# Fitting an antibody to a phage XkdN-like protein

How can an antibody grip an acidic loop whose side chains and backbone are readily satisfied by water? This site on the phage XkdN-like protein from Paenibacillus poses that problem, with neighbouring helices adding aromatic and charged groups.

Target sequence: MSNQDKLQKYLEKGKAGRKDDIITVSADGEDWAVRRLTTMEVRRAYELAYEEDGTAKTMFNEIDVMIVKATENDFNWNDTELLKAFHCTTKFELPPRLLENPNDYSALSQAVRNFQETKDALLKEAKNSSGKTEKQAG

Starting antibody Fv: VH: QVQLVQSGAEVKKPGASVKVSCKASGYNITEIAINWMRQAPGQGLEWMGWIGRGEYYTKYADKFQGRVTFTLDTSISTAYMELSRLRSDDTAVYYCARLVNSKDDRDYWGQGTLVTVSS VL: DVVMTQSPLSLPVTLGQPASISCRSSQSLGLFSYFSSFHWYLQKPGQSPQLLIYKKSNRASGVPDRFSGSGSGTDFTLKISRVEAEDVGVYYCMQVLLGIYTFGQGTKLEIK

All structures and binding outcomes here are computed rather than measured. Numbering runs sequentially along each chain. Each step mutates the baseline, the best design so far, and is compared with it.

## 1. Light-chain L98R and Y101R

Problem: Does light-chain L98R with Y101R enhance affinity over the starting design?

Solution: No, predicted affinity is greatly diminished. In the baseline's CDR-L3, L98 rests against target Y46 and Y101 grazes target T55. Two long, charged side chains may be hard to accommodate here, but the variant yields no reliable binding geometry to inspect. The baseline stands.

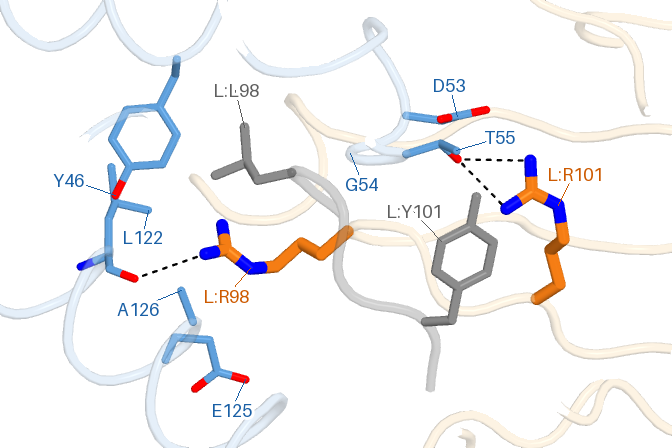
Light-chain L98R and Y101R near target Y46 and T55, with old side chains gray, new ones orange and target residues blue. The close-ups each come from a single predicted structure, whose polar contacts are dashed; the description keeps to bonds found in a majority of the models.

## 2. Light-chain I100T

Problem: What happens to binding with light-chain I100T?

Solution: It likely stays put. The pose shifts, but neither isoleucine nor the more polar threonine keeps in contact with the target, which may explain the tolerance. The baseline keeps isoleucine.

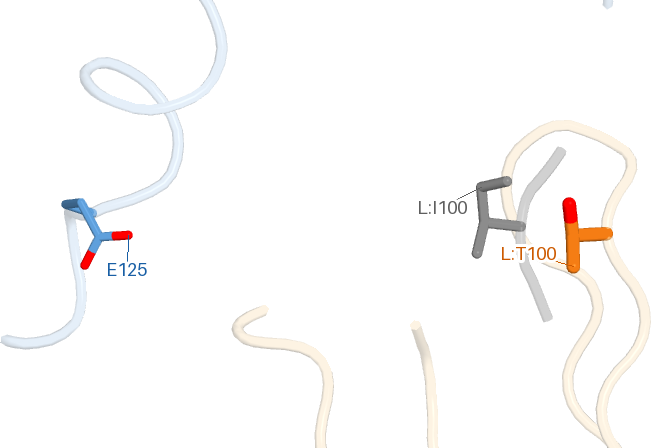
Light-chain I100T, shown with target E125.

## 3. Light-chain L97I and Y101Q

Problem: Do light-chain L97I and Y101Q leave binding intact?

Solution: No, they impair predicted binding. Light-chain position 97 has no lasting target contact either way, and glutamine loses the tyrosine's faint touch on target T55. The antibody shifts, and the light-chain L98 backbone gains a hydrogen bond to target Y50. These contacts do not readily explain the decline. Neither mutation is kept.

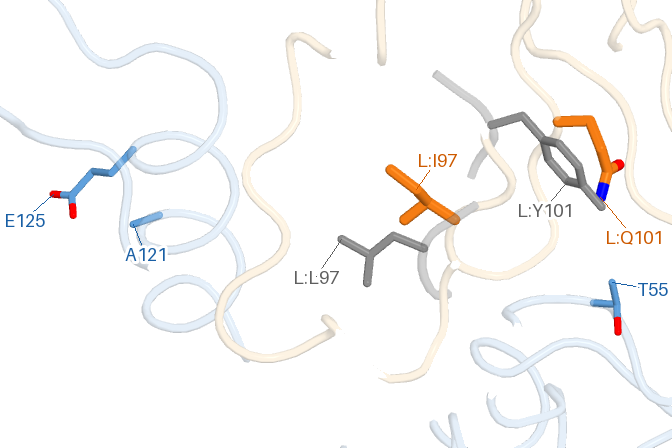
Light-chain L97I and Y101Q with target T55, A121 and E125.

## 4. Light-chain Y34H

Problem: Does light-chain Y34H retain, exceed or fall short of baseline binding?

Solution: It is predicted to retain it. Both rings in CDR-L1 only skim target E51, E52 and D53, and in the shifted pose histidine also brushes target R43. Such marginal contacts apparently distinguish little between them. Tyrosine stays.

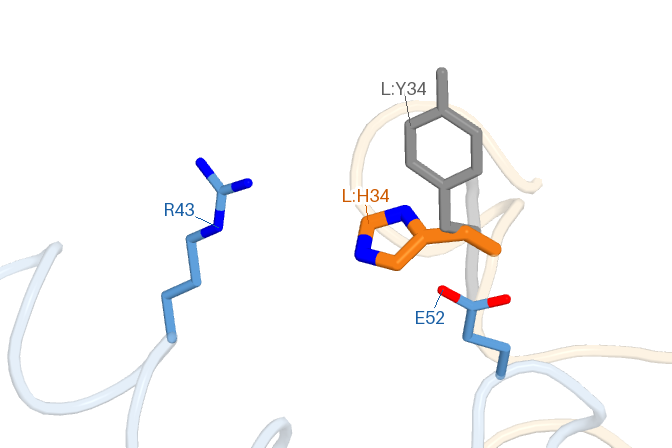
Light-chain Y34H with target R43 and E52.

## 5. Light-chain F35N and L98P

Problem: Is light-chain F35N with L98P an upgrade or a downgrade?

Solution: A predicted upgrade. Asparagine gives up phenylalanine's packing against target E47, E51 and E52, but its amide hydrogen-bonds to the E51 backbone, and the backbone pairing with E52 survives. Proline keeps leucine's contact with target Y46 and adds Y50. Either change could supply the gain, and both enter the baseline.

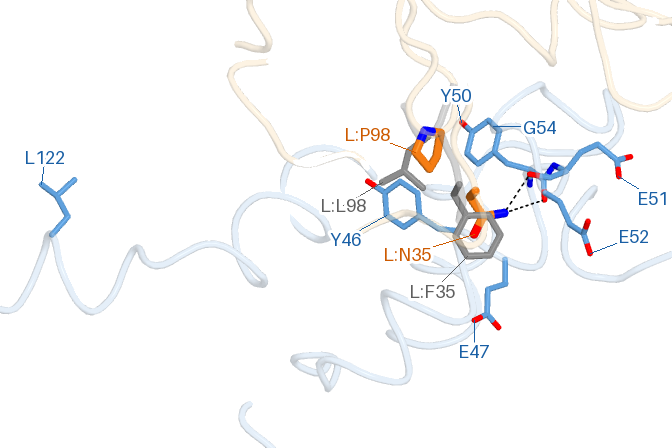
Light-chain F35N and L98P with target Y46, E47, Y50, E51 and E52.

## 6. Heavy-chain E31L and light-chain N35Y

Problem: With heavy-chain E31L and light-chain N35Y, does the antibody become less sticky?

Solution: Yes, it is modelled as less sticky. Heavy-chain position 31 only grazes target T58, before and after. Tyrosine lies against target E47 and E52 but loses asparagine's hydrogen bonds to the target backbone. Light-chain L31 gains contact with target R43, while heavy-chain K59 loses its hydrogen bond to target Y50. The lost bonds may outweigh the new packing. Both mutations are dropped.

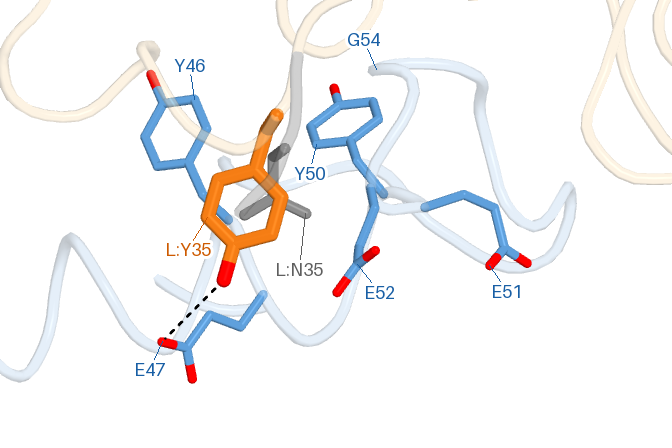
Light-chain N35Y with target E47, E51 and E52.

## 7. Heavy-chain R53L and light-chain P98A

Problem: Does heavy-chain R53L with light-chain P98A enhance affinity?

Solution: No, computed affinity falls sharply. In the baseline, the CDR-H2 arginine hydrogen-bonds to the target T58 backbone and lies along T58 and M59, while the proline meets target Y46 and Y50. Leucine's side chain cannot make that bond, a possible cause, although the variant cannot be placed on the target with confidence. The baseline is unchanged.

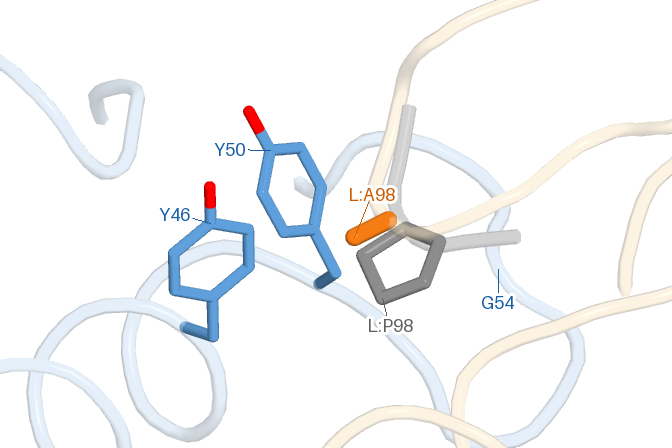
Light-chain P98A with target Y46, Y50 and G54.

## 8. Heavy-chain Y57N and light-chain P98A

Problem: What happens to binding with heavy-chain Y57N and light-chain P98A?

Solution: It likely goes up. The tyrosine covers target M59 and F60 and hydrogen-bonds to R97 and the M59 backbone. The smaller asparagine instead sits against target T58 and bonds to N61. Alanine keeps contact with target Y46 but loses Y50. Elsewhere, light-chain K55 gains packing and a salt bridge with target D53.

Both mutations are carried forward, with their contributions unresolved. Alanine's acceptability here suggests that heavy-chain R53L is the main liability in step 7.

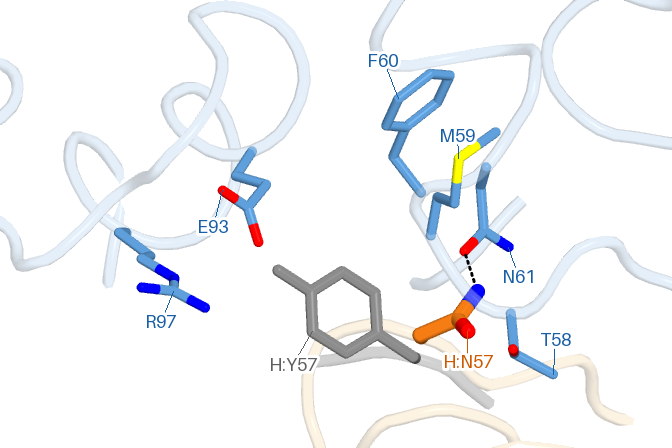
Heavy-chain Y57N with target T58, M59, F60, N61 and R97.

## 9. Heavy-chain R53P and N57Y

Problem: Do heavy-chain R53P and N57Y leave binding intact?

Solution: No, they severely impair predicted binding. Proline loses arginine's salt bridge to target E93 and scarcely reaches T58 and M59. Tyrosine spreads over target T58 through N61 and bonds to the backbone there, but the pose shifts. Heavy-chain Y56 leaves target P96 and R97, and heavy-chain T58 loses its backbone bond to target N61. As in step 7, removing the arginine is a plausible cause. Neither mutation is kept.

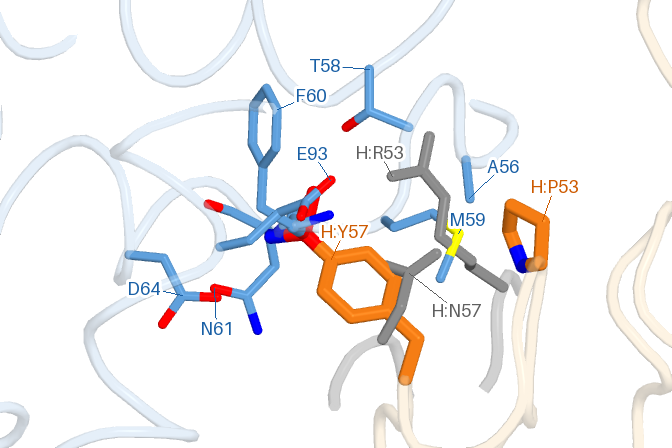
Heavy-chain R53P and N57Y with target T58 through N61 and E93.

## 10. Heavy-chain A33H

Problem: Does heavy-chain A33H retain, exceed or fall short of baseline binding?

Solution: It falls far short in the prediction. The CDR-H1 alanine just brushes target T58, whereas histidine presses on target A56 and the antibody moves. Heavy-chain N57 trades target T58 and N61 for M59. Light-chain K55 loses its packing against target D53, although light-chain F32 gains target V42. The ring probably needs more room than this position offers. Alanine stays.

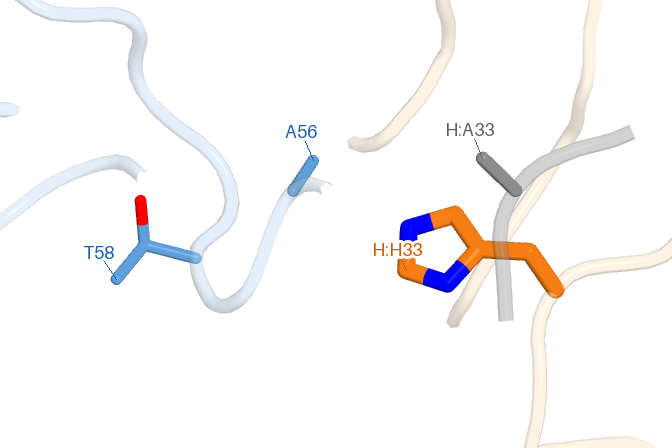
Heavy-chain A33H with target A56 and T58.

## 11. Light-chain K55E

Problem: Is light-chain K55E an upgrade or a downgrade?

Solution: A large predicted downgrade. The CDR-L2 lysine's salt bridge with target D53 gives way to two neighbouring negative charges. Heavy-chain R53 also loses its bridge to target E93, and heavy-chain N57 slips from target T58 to M59. Turning attraction into repulsion likely drives the loss. The baseline keeps lysine.

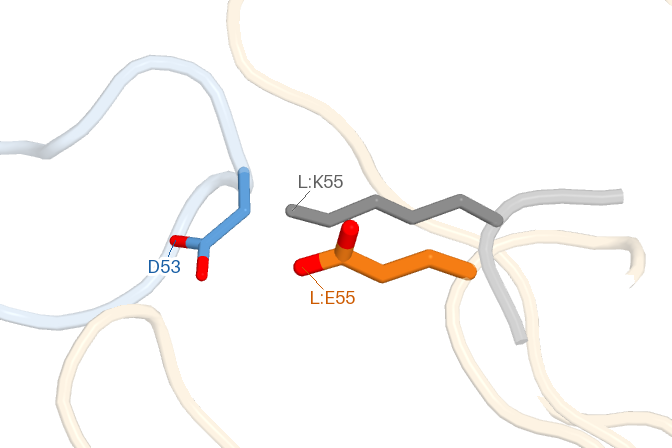
Light-chain K55E with target D53.

## 12. Heavy-chain I32H and light-chain G99S

Problem: Do heavy-chain I32H and light-chain G99S make the antibody less sticky?

Solution: Yes, it is expected to be much less sticky. Histidine loses isoleucine's faint contact with target T58. Serine preserves glycine's backbone bond to target G54 and adds contact with Y50 and A56. The pose shifts, bringing light-chain V96 against target T55, while heavy-chain R53 loses target M59 and E93 and heavy-chain Y56 loses target P96. Serine may crowd the loop, though histidine could also be responsible. Both are dropped.

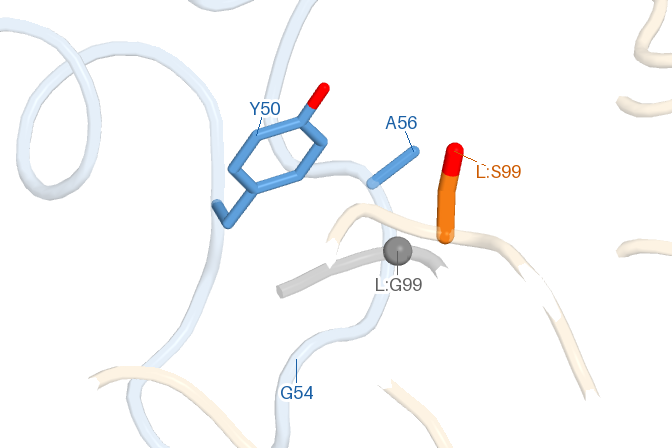
Light-chain G99S with target Y50, G54 and A56.

## 13. Light-chain N35F

Problem: Does light-chain N35F show enhanced affinity over the baseline?

Solution: Yes, predicted affinity is enhanced. Phenylalanine, the starting residue, exchanges asparagine's hydrogen bonds to the target Y50 and E51 backbone for packing against Y46 and E47. Heavy-chain N57 also gains contact with target F60 and a bond to the M59 backbone.

The nonpolar ring seems to suit this helix face, hinting that the gain in step 5 comes from light-chain L98P, although the surrounding residues differ. Tyrosine's decline in step 6 could reflect its hydroxyl, its companion mutation or that earlier background. Phenylalanine enters the baseline.

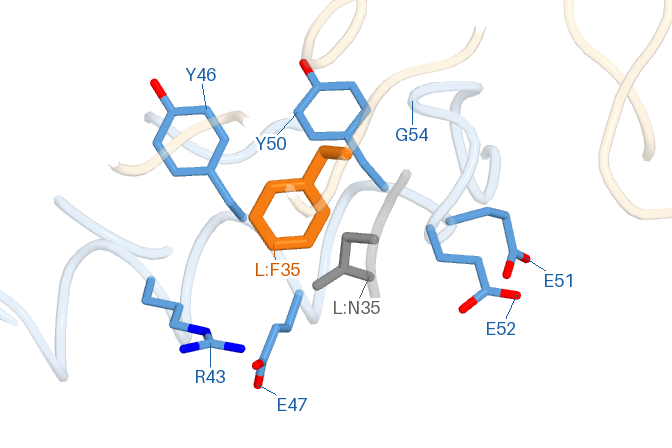
Light-chain N35F with target Y46, E47, Y50 and E51.

## 14. Heavy-chain G52S and Y56F

Problem: What happens to binding with heavy-chain G52S and Y56F?

Solution: It likely goes down. Phenylalanine preserves tyrosine's packing against target P96 and R97. Serine, like glycine, skims target T58, and also reaches A56. As the pose shifts, the heavy-chain T30 and E31 backbones lose their hydrogen bonds to target T58. Heavy-chain N57 moves its packing from target T58 to M59 and bonds to the T58 backbone. Serine's added bulk may be responsible, but its effect is not isolated. The baseline stands.

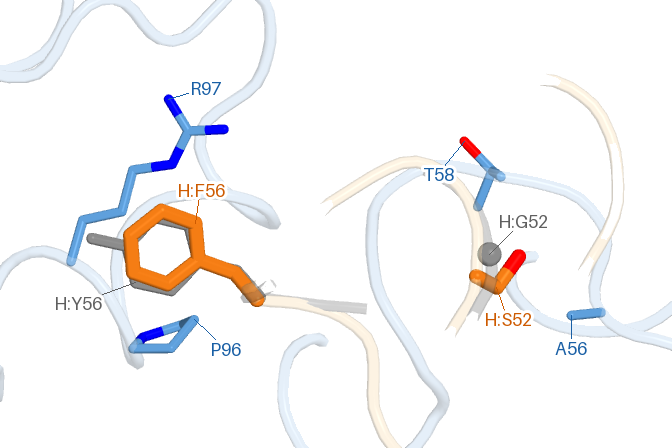
Heavy-chain G52S and Y56F with target A56, T58, P96 and R97.

## The best design and what the target wants

The step 13 design ranks best, with predicted binding far above the start and a confidently modelled interface. It differs from the start by heavy-chain Y57N and light-chain L98A.

Final sequence: VH: QVQLVQSGAEVKKPGASVKVSCKASGYNITEIAINWMRQAPGQGLEWMGWIGRGEYNTKYADKFQGRVTFTLDTSISTAYMELSRLRSDDTAVYYCARLVNSKDDRDYWGQGTLVTVSS VL: DVVMTQSPLSLPVTLGQPASISCRSSQSLGLFSYFSSFHWYLQKPGQSPQLLIYKKSNRASGVPDRFSGSGSGTDFTLKISRVEAEDVGVYYCMQVLAGIYTFGQGTKLEIK

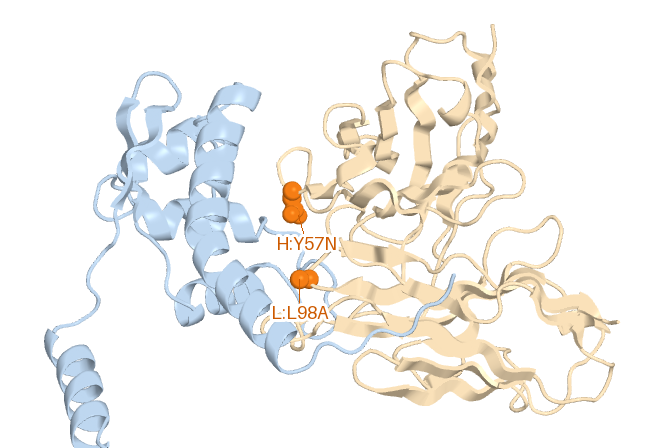
The final complex, with the target pale blue, the antibody pale orange and side chains that differ from the start as orange spheres.

Along the acidic loop, the predictions favor backbone pairing by light-chain S36, S37 and G99 with target E52, D53 and G54, supported by a positive light-chain K55 beside target D53. Against the helix at target Y46, they favor a nonpolar ring at light-chain 35 and a compact residue at light-chain 98.

On the heavy chain, they favor arginine at 53 for target E93 and a small hydrogen-bonding residue at 57 for target N61, though both are tested only in paired mutations. Heavy-chain W50 and Y56 supply aromatic packing, and heavy-chain K59 pairs with target E62.

The predictions argue against negative charge at light-chain 55 and bulk at heavy-chain 33. Less conclusively, they discourage arginines at light-chain 98 and 101 and replacing the glycines at heavy-chain 52 and light-chain 99. A new local contact appears to be a poor trade when it displaces the rest of the interface.